Mutating a nanobody against a Panagrolaimus DUF4440 protein

The target is a DUF4440 domain-containing protein from Panagrolaimus.

Target sequence: MTFSKEEAEKVKKHFHDETMKYFMAKDVKGLTSLYHPDAVLIHQGKWCAYGTDEISKKNEEIVNMTWDFDIKEVSTEATGDGKFVVHKSEFTGKQDPSKKGWFAQIYMKGEDGKYLIVHDIFSM

Starting nanobody, numbered sequentially along the chain: EVQLLESGGGLVQAGDSLRLSCAASGRGFSFLNMGWFRQAPGKEREFVAAIDSRDGSTYYADSVKGRFTISRDNAKNTVYLQMNSLKPEDTAIYYCAAGFSWSSSGVYRADEYNYWGQGTQVTVSS

The two are predicted to dock like this:
């Protein structure tokens, strides 16, 4: 039995919606709770944050950003057993289209059936 | 936290028009896809209309196409449902809903929406 594209899209939607909810509320603890304790958050070519303490500090900066952007999904795919879901997107600044980039996130299913972000990389 | 409050329901006669409003509180209204669902007594909640936050694309249930129009006013954080040529079968509690994203074909599904209002009653007499 193969984990479907539709099921993978539901996992991606969960993280999109929760991220937006916490970002709009400036909820650093909420944003950080989406990450696995051993996760990495990478600004490609700039820095890497390992684990929830370091990621939380980066999330403090992220929730205070004042700019908007449009996000366009590139792909969402899963391993056949559904343990890993990979989500790739691009983004473009609404006020300044020259501000653009991409991100990729990997969600890993835990023993309790809940997913957490284990790898989050972006370029800007 | 986003909170949604519907208004504009009431008792009207078949053929009449009504406009429902849904006011959203909190920041980030411009990120929200907005929709209307309805529930008649003894029936499941069903999709009525939705409007995309990014490009303003609109979606309608087949039963309301040509009669209902959804629109939004980002300056007032409000979404509207203009209901024309009302029929007795439109009688229901109408719920405003909001979400951040839709999966494939998810615009029509209630479980794709993150926030819900308490509903407003529309009754259409024959």
């Amino acid at each position: 039995m193969t984990f479907s594209k539709e099921e993978a899209e539901k996992v991606k939607k969960h993280f999109h919606d929760e991220t937006m909810k916490y970002f709009m509320a400036k909820d650093v603890k909420g944003l950080t709770s989406l990450y696995h304790p051993d996760a990495v958050l990478i600004h490609q070519g700039k820095w890497c944050a390992y684990g929830t303490d370091e990621i939380s500090k980066k999330n403090e900066e992220i929730v205070n950003m004042t700019w908007d952007f449009d996000i366009k999904e590139v792909s969402t795919e899963a391993t056949g057993d559904g343990k890993f879901v990979v989500h790739k997107s691009e983004f473009t600044g609404k006020q300044d289209p020259s501000k653009k980039g991409w991100f990729a996130q990997i969600y890993m299913k835990g023993e309790d059936g809940k997913y957490l972000i284990v790898h989050d990389i972006f370029s800007m | 936290e986003v909170q949604l409050l519907e208004s504009g329901g009431g008792l009207v006669q078949a053929g009449d028009s009504l406009r429902l409003s849904c006011a959203a509180s909190g920041r980030g209204f411009s990120f929200l896809n907005m929709g209307w669902f309805r529930q008649a007594p003894g029936k499941e909640r069903e999709f009525v209309a939705a409007i995309d936050s990014r490009d303003g694309s609109t979606y309608y249930a087949d039963s309301v196409k040509g009669r209902f129009t959804i629109s939004r006013d980002n300056a007032k954080n409000t979404v509207y449902l203009q209901m024309n040529s009302l029929k007795p079968e439109d009688t229901a509690i109408y719920y405003c809903a909001a979400g951040f994203s839709w999966s494939s074909s998810g615009v029509y599904r209630a479980d794709e929406y993150n926030y819900w209002g308490q509903g407003t009653q529309v009754t259409v007499s024959s």

All structures and binding outcomes here are computed predictions, and none has been measured.

The first mutant is F31M + S53N. In the binder's CDR1, F31 rests against target M20 and D68, while S53 in CDR2 has no steady partner. The pair is predicted to stabilize the complex and is carried forward. M31 keeps both contacts and adds target M24 and W67, the N53 backbone hydrogen-bonds to target K94, and binder S30 gains a bond to target D68. Flexible methionine may fit this largely nonpolar patch better than a rigid ring, though either mutation could be responsible.

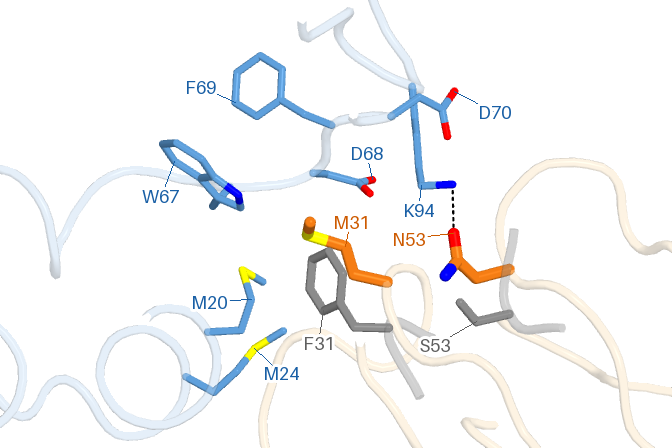
F31M + S53N, with old side chains gray, new ones orange and target residues, including M20, M24, W67, D68 and K94, blue. Each close-up shows one of several predicted models, with close polar atoms joined by dashes; a bond that most other predictions lack is treated as absent in the text.

S30T + N53D alters the residues that bond to target D68 and K94, respectively. This mutant is expected to be a weaker binder than the best design so far. Both bonds survive, and target K94 gains a bond from the T30 backbone and a salt bridge from D53, so the contacts do not explain the loss.

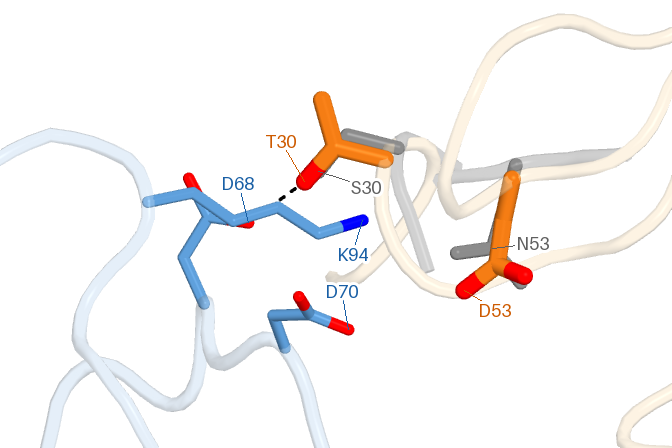
S30T + N53D beside target D68, D70 and K94.

In G28T + S30R, the original glycine grazes target M24 and the serine bonds to target D68. The change is predicted to destabilize the complex greatly, and the binder cannot be placed reliably. Larger side chains may crowd CDR1 or alter its shape.

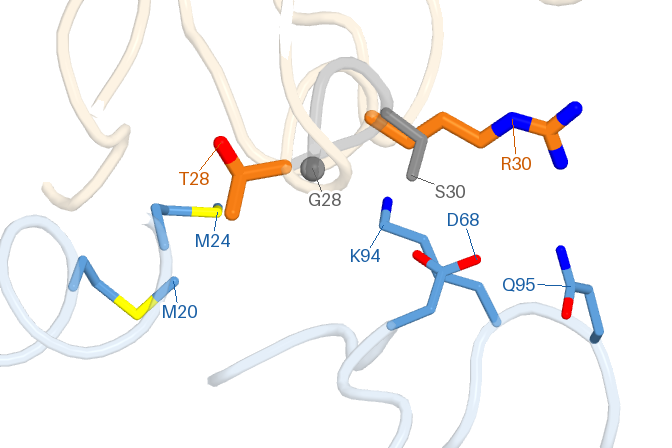
G28T + S30R laid onto the earlier pose, near target M24, D68 and K94.

Next comes N53T + F100Y + S101G + E112D. N53 bonds to target K94. In CDR3, F100 lies across target D17, M20, K21 and M24, S101 touches target H16 and bonds to K13 and D17, and E112 leans on target K13. A weaker binder is expected. Its pose is uncertain; losing the S101 hydroxyl is one possible cause among several.

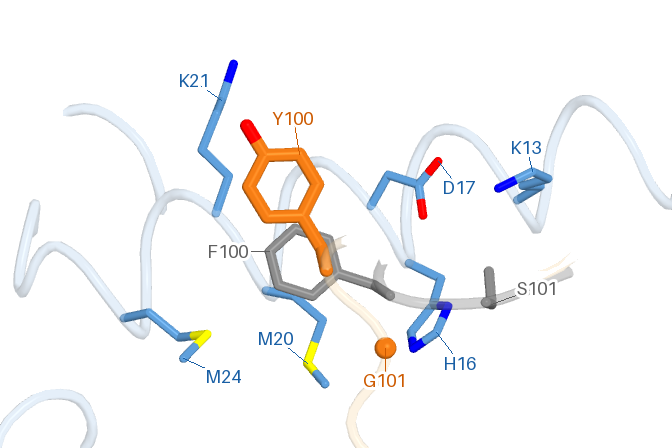
F100Y + S101G with target K13, H16, D17, M20, K21 and M24.

R54S replaces a CDR2 arginine that only brushes target D70, I71 and K94. It is predicted to stabilize the complex greatly and joins the best design so far. S54 hydrogen-bonds to target D70. At target K13, binder S101 adds a bond and S103 a contact, while E112 stops packing there, though it can pair with the lysine by charge. The likely benefit is the removal of a bulky positive side chain near target K94.

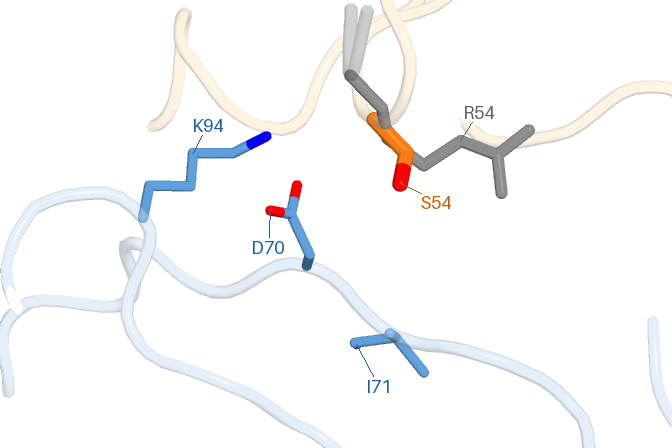
R54S beside target D70, I71 and K94.

N53S restores the starting serine at a position whose backbone bonds to target K94. The reversion is expected to give a weaker binder. That bond remains, but binder S54 loses its bond to target D70, suggesting that asparagine helps position the loop.

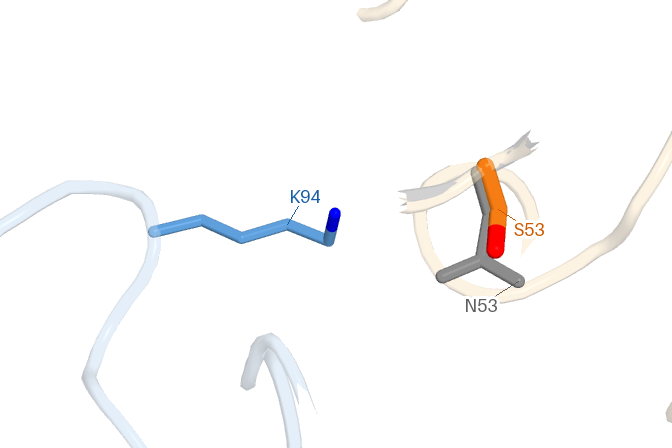
N53S beside target K94.

In E112Q + N114Y, the glutamate forms a salt bridge with target K13, and the asparagine currently has no lasting contact. The prediction is a much weaker binder. Q112 bonds to target K13 and Y114 to target D17, but the pose shifts. Binder R27 loses its bond to the target M65 backbone, L32 leaves target M24, and S101 loses a bond to target K13. These losses probably outweigh the local gains.

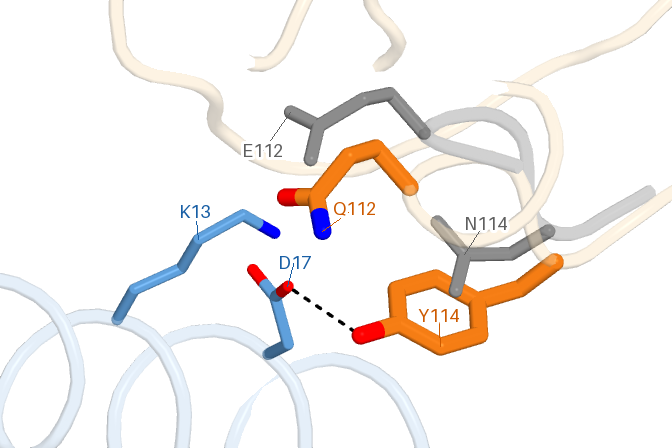
E112Q + N114Y with target K13 and D17.

M34F + Y108G + E112Q + N114Y repeats that pair with two more mutations. Of the four old residues, only E112 steadily contacts the target, at K13. This combination is expected to be a stronger binder, and all four mutations are kept. Y114 now lies against target K21, Q112 just grazes target K13, and binder S54 loses its bond to target D70. F34 and G108 make no steady target contact, yet adding them reverses the outcome, perhaps because one or both change how CDR3 sits.

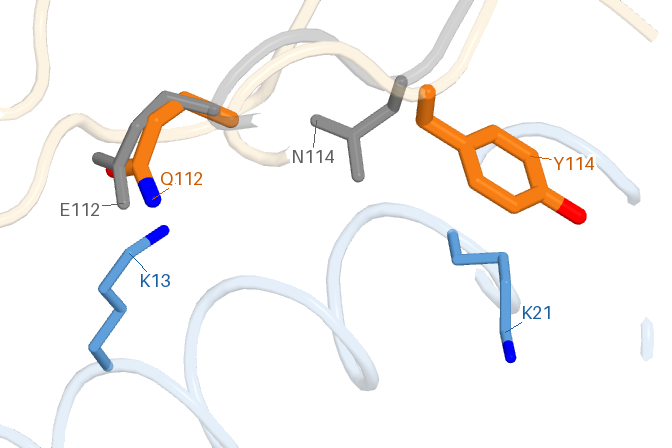
E112Q + N114Y with target K13 and K21.

Y115E replaces a tyrosine in light contact with target K21 and M24. It is predicted to destabilize the complex severely. E115 finds no steady partner, and target K13 loses a bond from binder S101 while gaining one from Q112. The ring may support CDR3 more than its faint contacts suggest.

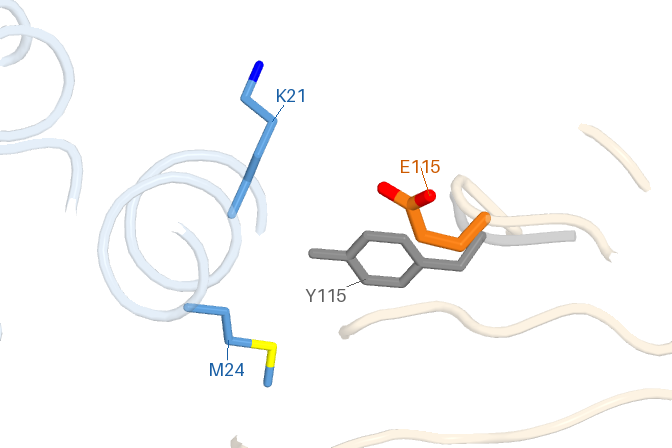
Y115E near target K21 and M24.

N53L + W102M changes the asparagine bonded to target K94 and a tryptophan that skims target K13. A far weaker binder is expected, with no dependable pose. Either old residue may help shape its loop, but their effects cannot be separated.

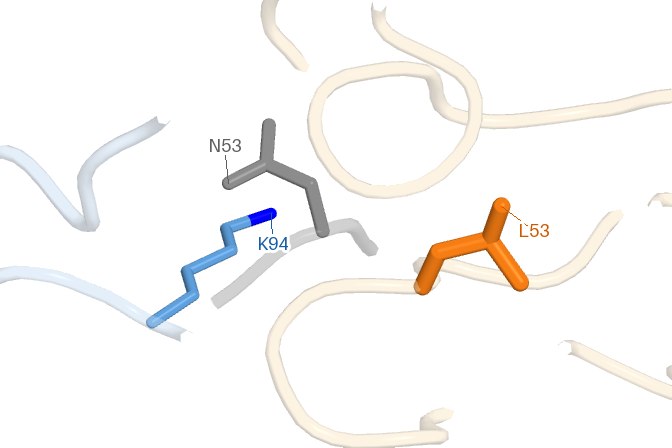
N53L beside target K94.

F100L + S101F + W102V + S103G rewrites a stretch of CDR3. F100 covers target D17, M20 and K21, and its backbone bonds to target H16. S101 bonds to target K13 and D17, while S103 and, lightly, W102 touch that same lysine. The mutations are predicted to destabilize the complex greatly. No clear pose emerges, plausibly because the aromatic packing and serine hydroxyls disappear together.

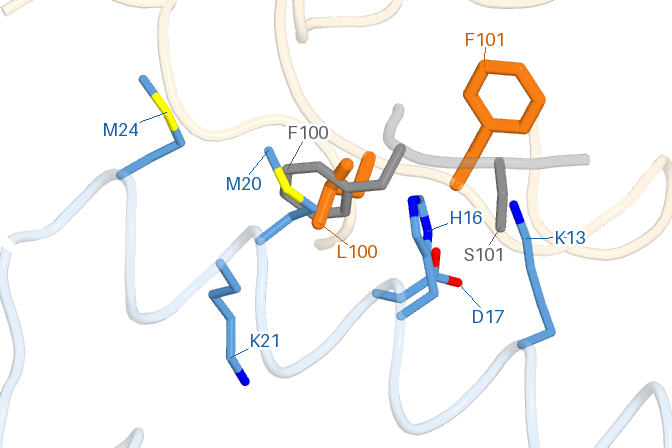
F100L + S101F with target K13, H16, D17, M20 and K21.

S30E + N53M + F100Y + Y115T spans all three loops. S30 bonds to target D68 and, like N53, to target K94; F100 covers the target helix around M20; and Y115 brushes target K21 and M24. This is expected to be a much weaker binder. Its placement is unresolved, though repulsion between E30 and target D68 could contribute.

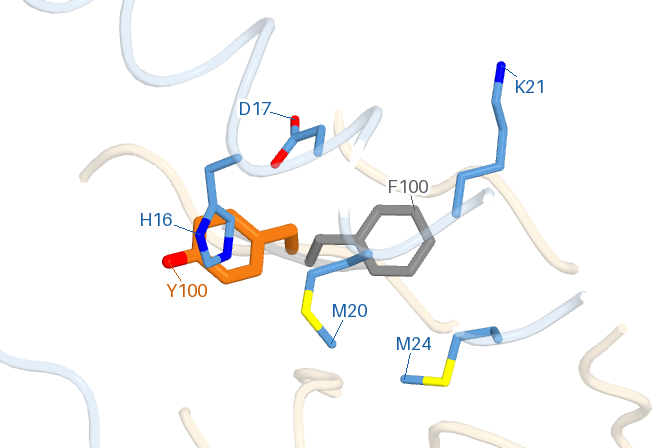
F100Y laid onto the earlier pose, near target H16, D17, M20, K21 and M24.

F100M + S101K exchanges the ring lying on target D17, M20 and K21 and the serine bonded to target K13 and D17. Strong destabilization of the complex is predicted. The new contacts cannot be trusted, but a lysine at 101 would plausibly crowd the site and repel target K13.

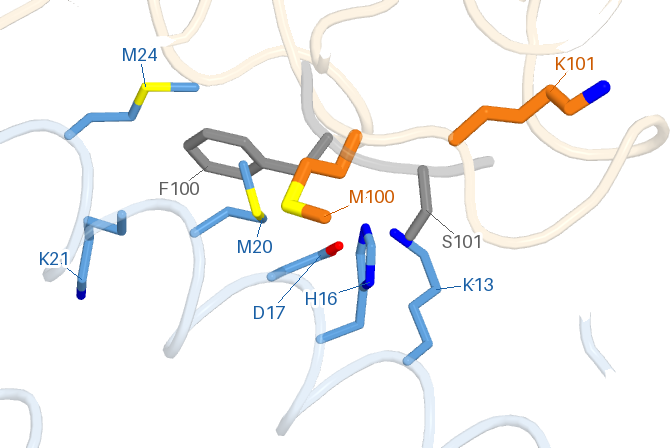
F100M + S101K laid onto the earlier pose, near target K13, D17, M20 and K21.

In N53V + S101N + S103R + Y114L, the old residues contact target K94 (from N53), K13 (both serines), D17 (S101) and K21 (Y114). The mutant is expected to be a far weaker binder. All four replacements make only glancing contacts, binder F100 loses its bond to target H16 and its packing against K21, and binder R27 trades a bond to target M65 for one to M24. Larger residues at 101 and 103 may keep CDR3 from seating closely.

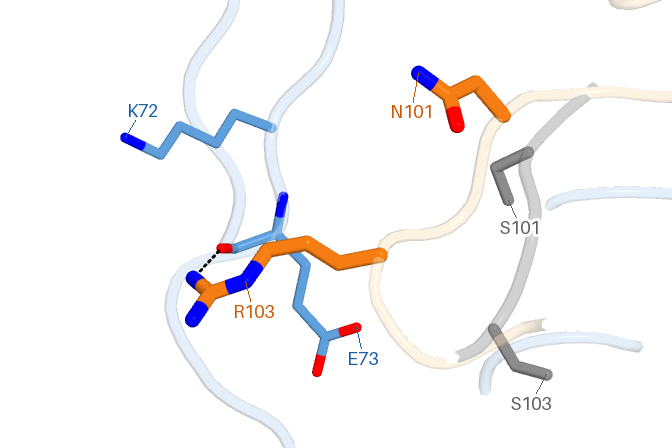
S101N + S103R, with the old binder laid onto the new pose, near target K72 and E73.

L32F + Y114H changes residues that rest on target M24 and K21, respectively. It is predicted to destabilize the complex substantially. F32 scarcely reaches target M24, and H114 bonds to target D17 instead. Binder M31 leaves target W67, while F100 and S101 each lose a bond, to target H16 and K13. As with E112Q + N114Y, drawing position 114 toward target D17 seems to cost contacts elsewhere.

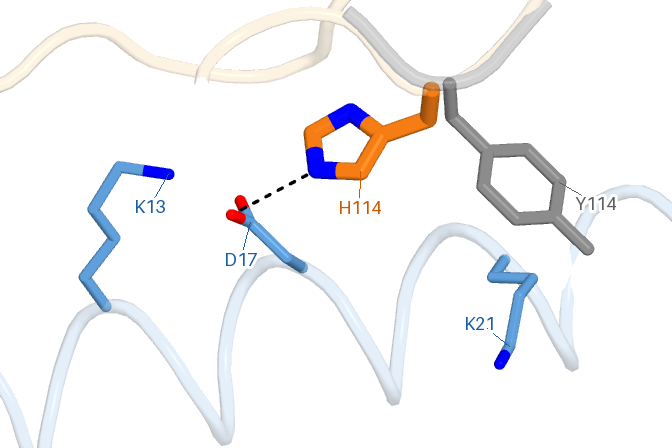
Y114H with target K13, D17 and K21.

In G28A + L32Y + F100Q + W102G, L32 and, faintly, G28 touch target M24, F100 covers the helix around target M20, and W102 skims target K13. A much weaker binder is expected, and its pose is undetermined. Stripping two aromatic side chains from CDR3 is a plausible cause, although the CDR1 mutations may also matter.

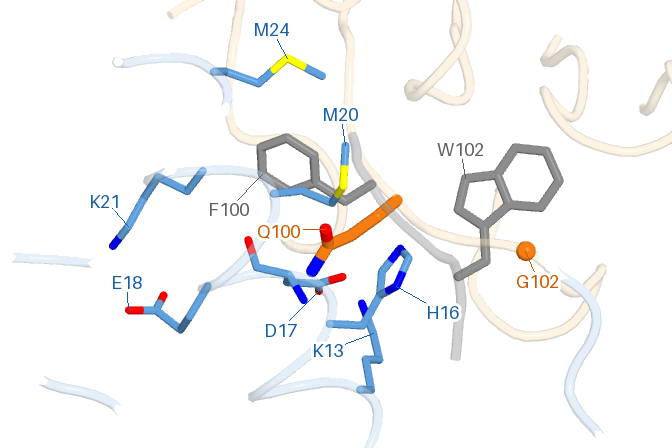
F100Q + W102G laid onto the earlier pose, near target K13, D17, M20 and K21.

F100Y alone adds a hydroxyl to the ring on target D17, M20 and K21. It is predicted to destabilize the complex. Y100 keeps the old contacts and adds target M24, but binder M31 loses target W67 and Y114 loses target K21. Accommodating the hydroxyl may disturb the surrounding packing.

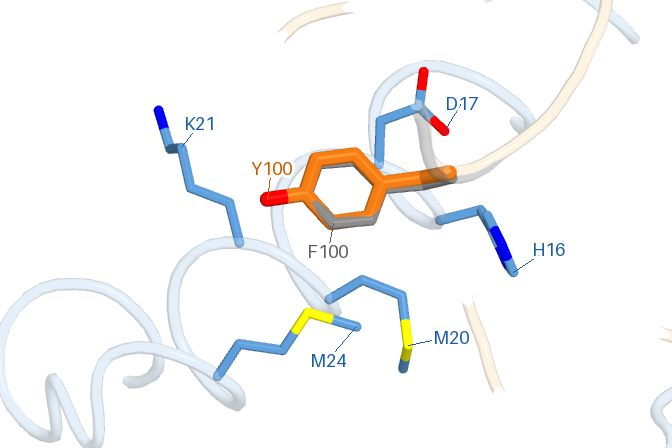
F100Y with target H16, D17, M20, K21 and M24.

Y115R replaces the tyrosine that brushes target K21 and M24. The result is expected to be a far weaker binder. R115 makes no lasting contact, and neighbouring Y114 comes away from target K21. Since both charges fare badly here, loss of the tyrosine is a likelier cause than repulsion alone.

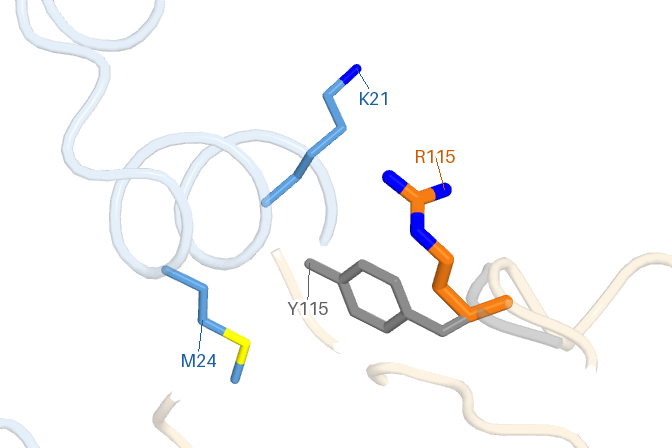
Y115R near target K21 and M24.

The best design overall carries F31M + M34F + S53N + R54S + Y108G + E112Q + N114Y. Its interface is modelled with confidence, and it is expected to be a much stronger binder than the starting nanobody.

Final sequence: EVQLLESGGGLVQAGDSLRLSCAASGRGFSMLNFGWFRQAPGKEREFVAAIDNSDGSTYYADSVKGRFTISRDNAKNTVYLQMNSLKPEDTAIYYCAAGFSWSSSGVGRADQYYYWGQGTQVTVSS

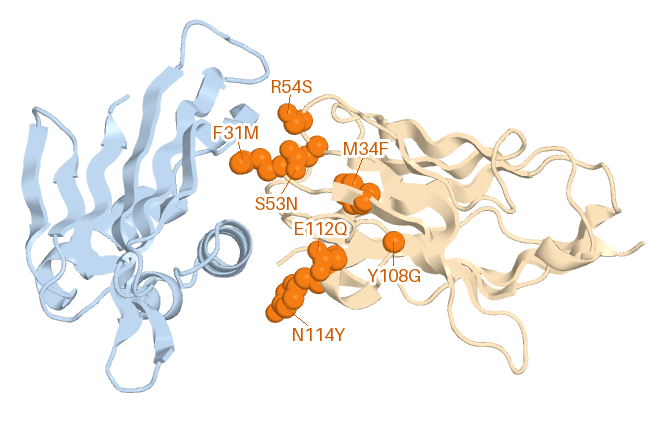
The whole final complex, with the target pale blue, the binder pale orange and side chains that differ from the start as orange spheres.

Along the target helix from K13 to M24, the predictions favor a CDR3 that combines aromatic rings with small polar residues. Phenylalanine at binder position 100 covers target D17, M20 and K21, serine at 101 bonds to target K13 and D17, and serine at 103 rests on that lysine. Tyrosine suits 115 despite its sparse contacts, whereas Q112 and Y114 are favored only in the company of F34 and G108.

In CDR1, the preferred design has R27 bonding to the target backbone at F23, V63 and M65, a small S30 bonding to target D68, and nonpolar M31 and L32 against the target patch of M20, M24, W67 and I71. Near target K94, the predictions favor neutral, polar N53 and S54. They argue against arginine at 54, either charge at 115, even a conservative replacement of F100, and new polar contacts that come at the expense of the existing interface.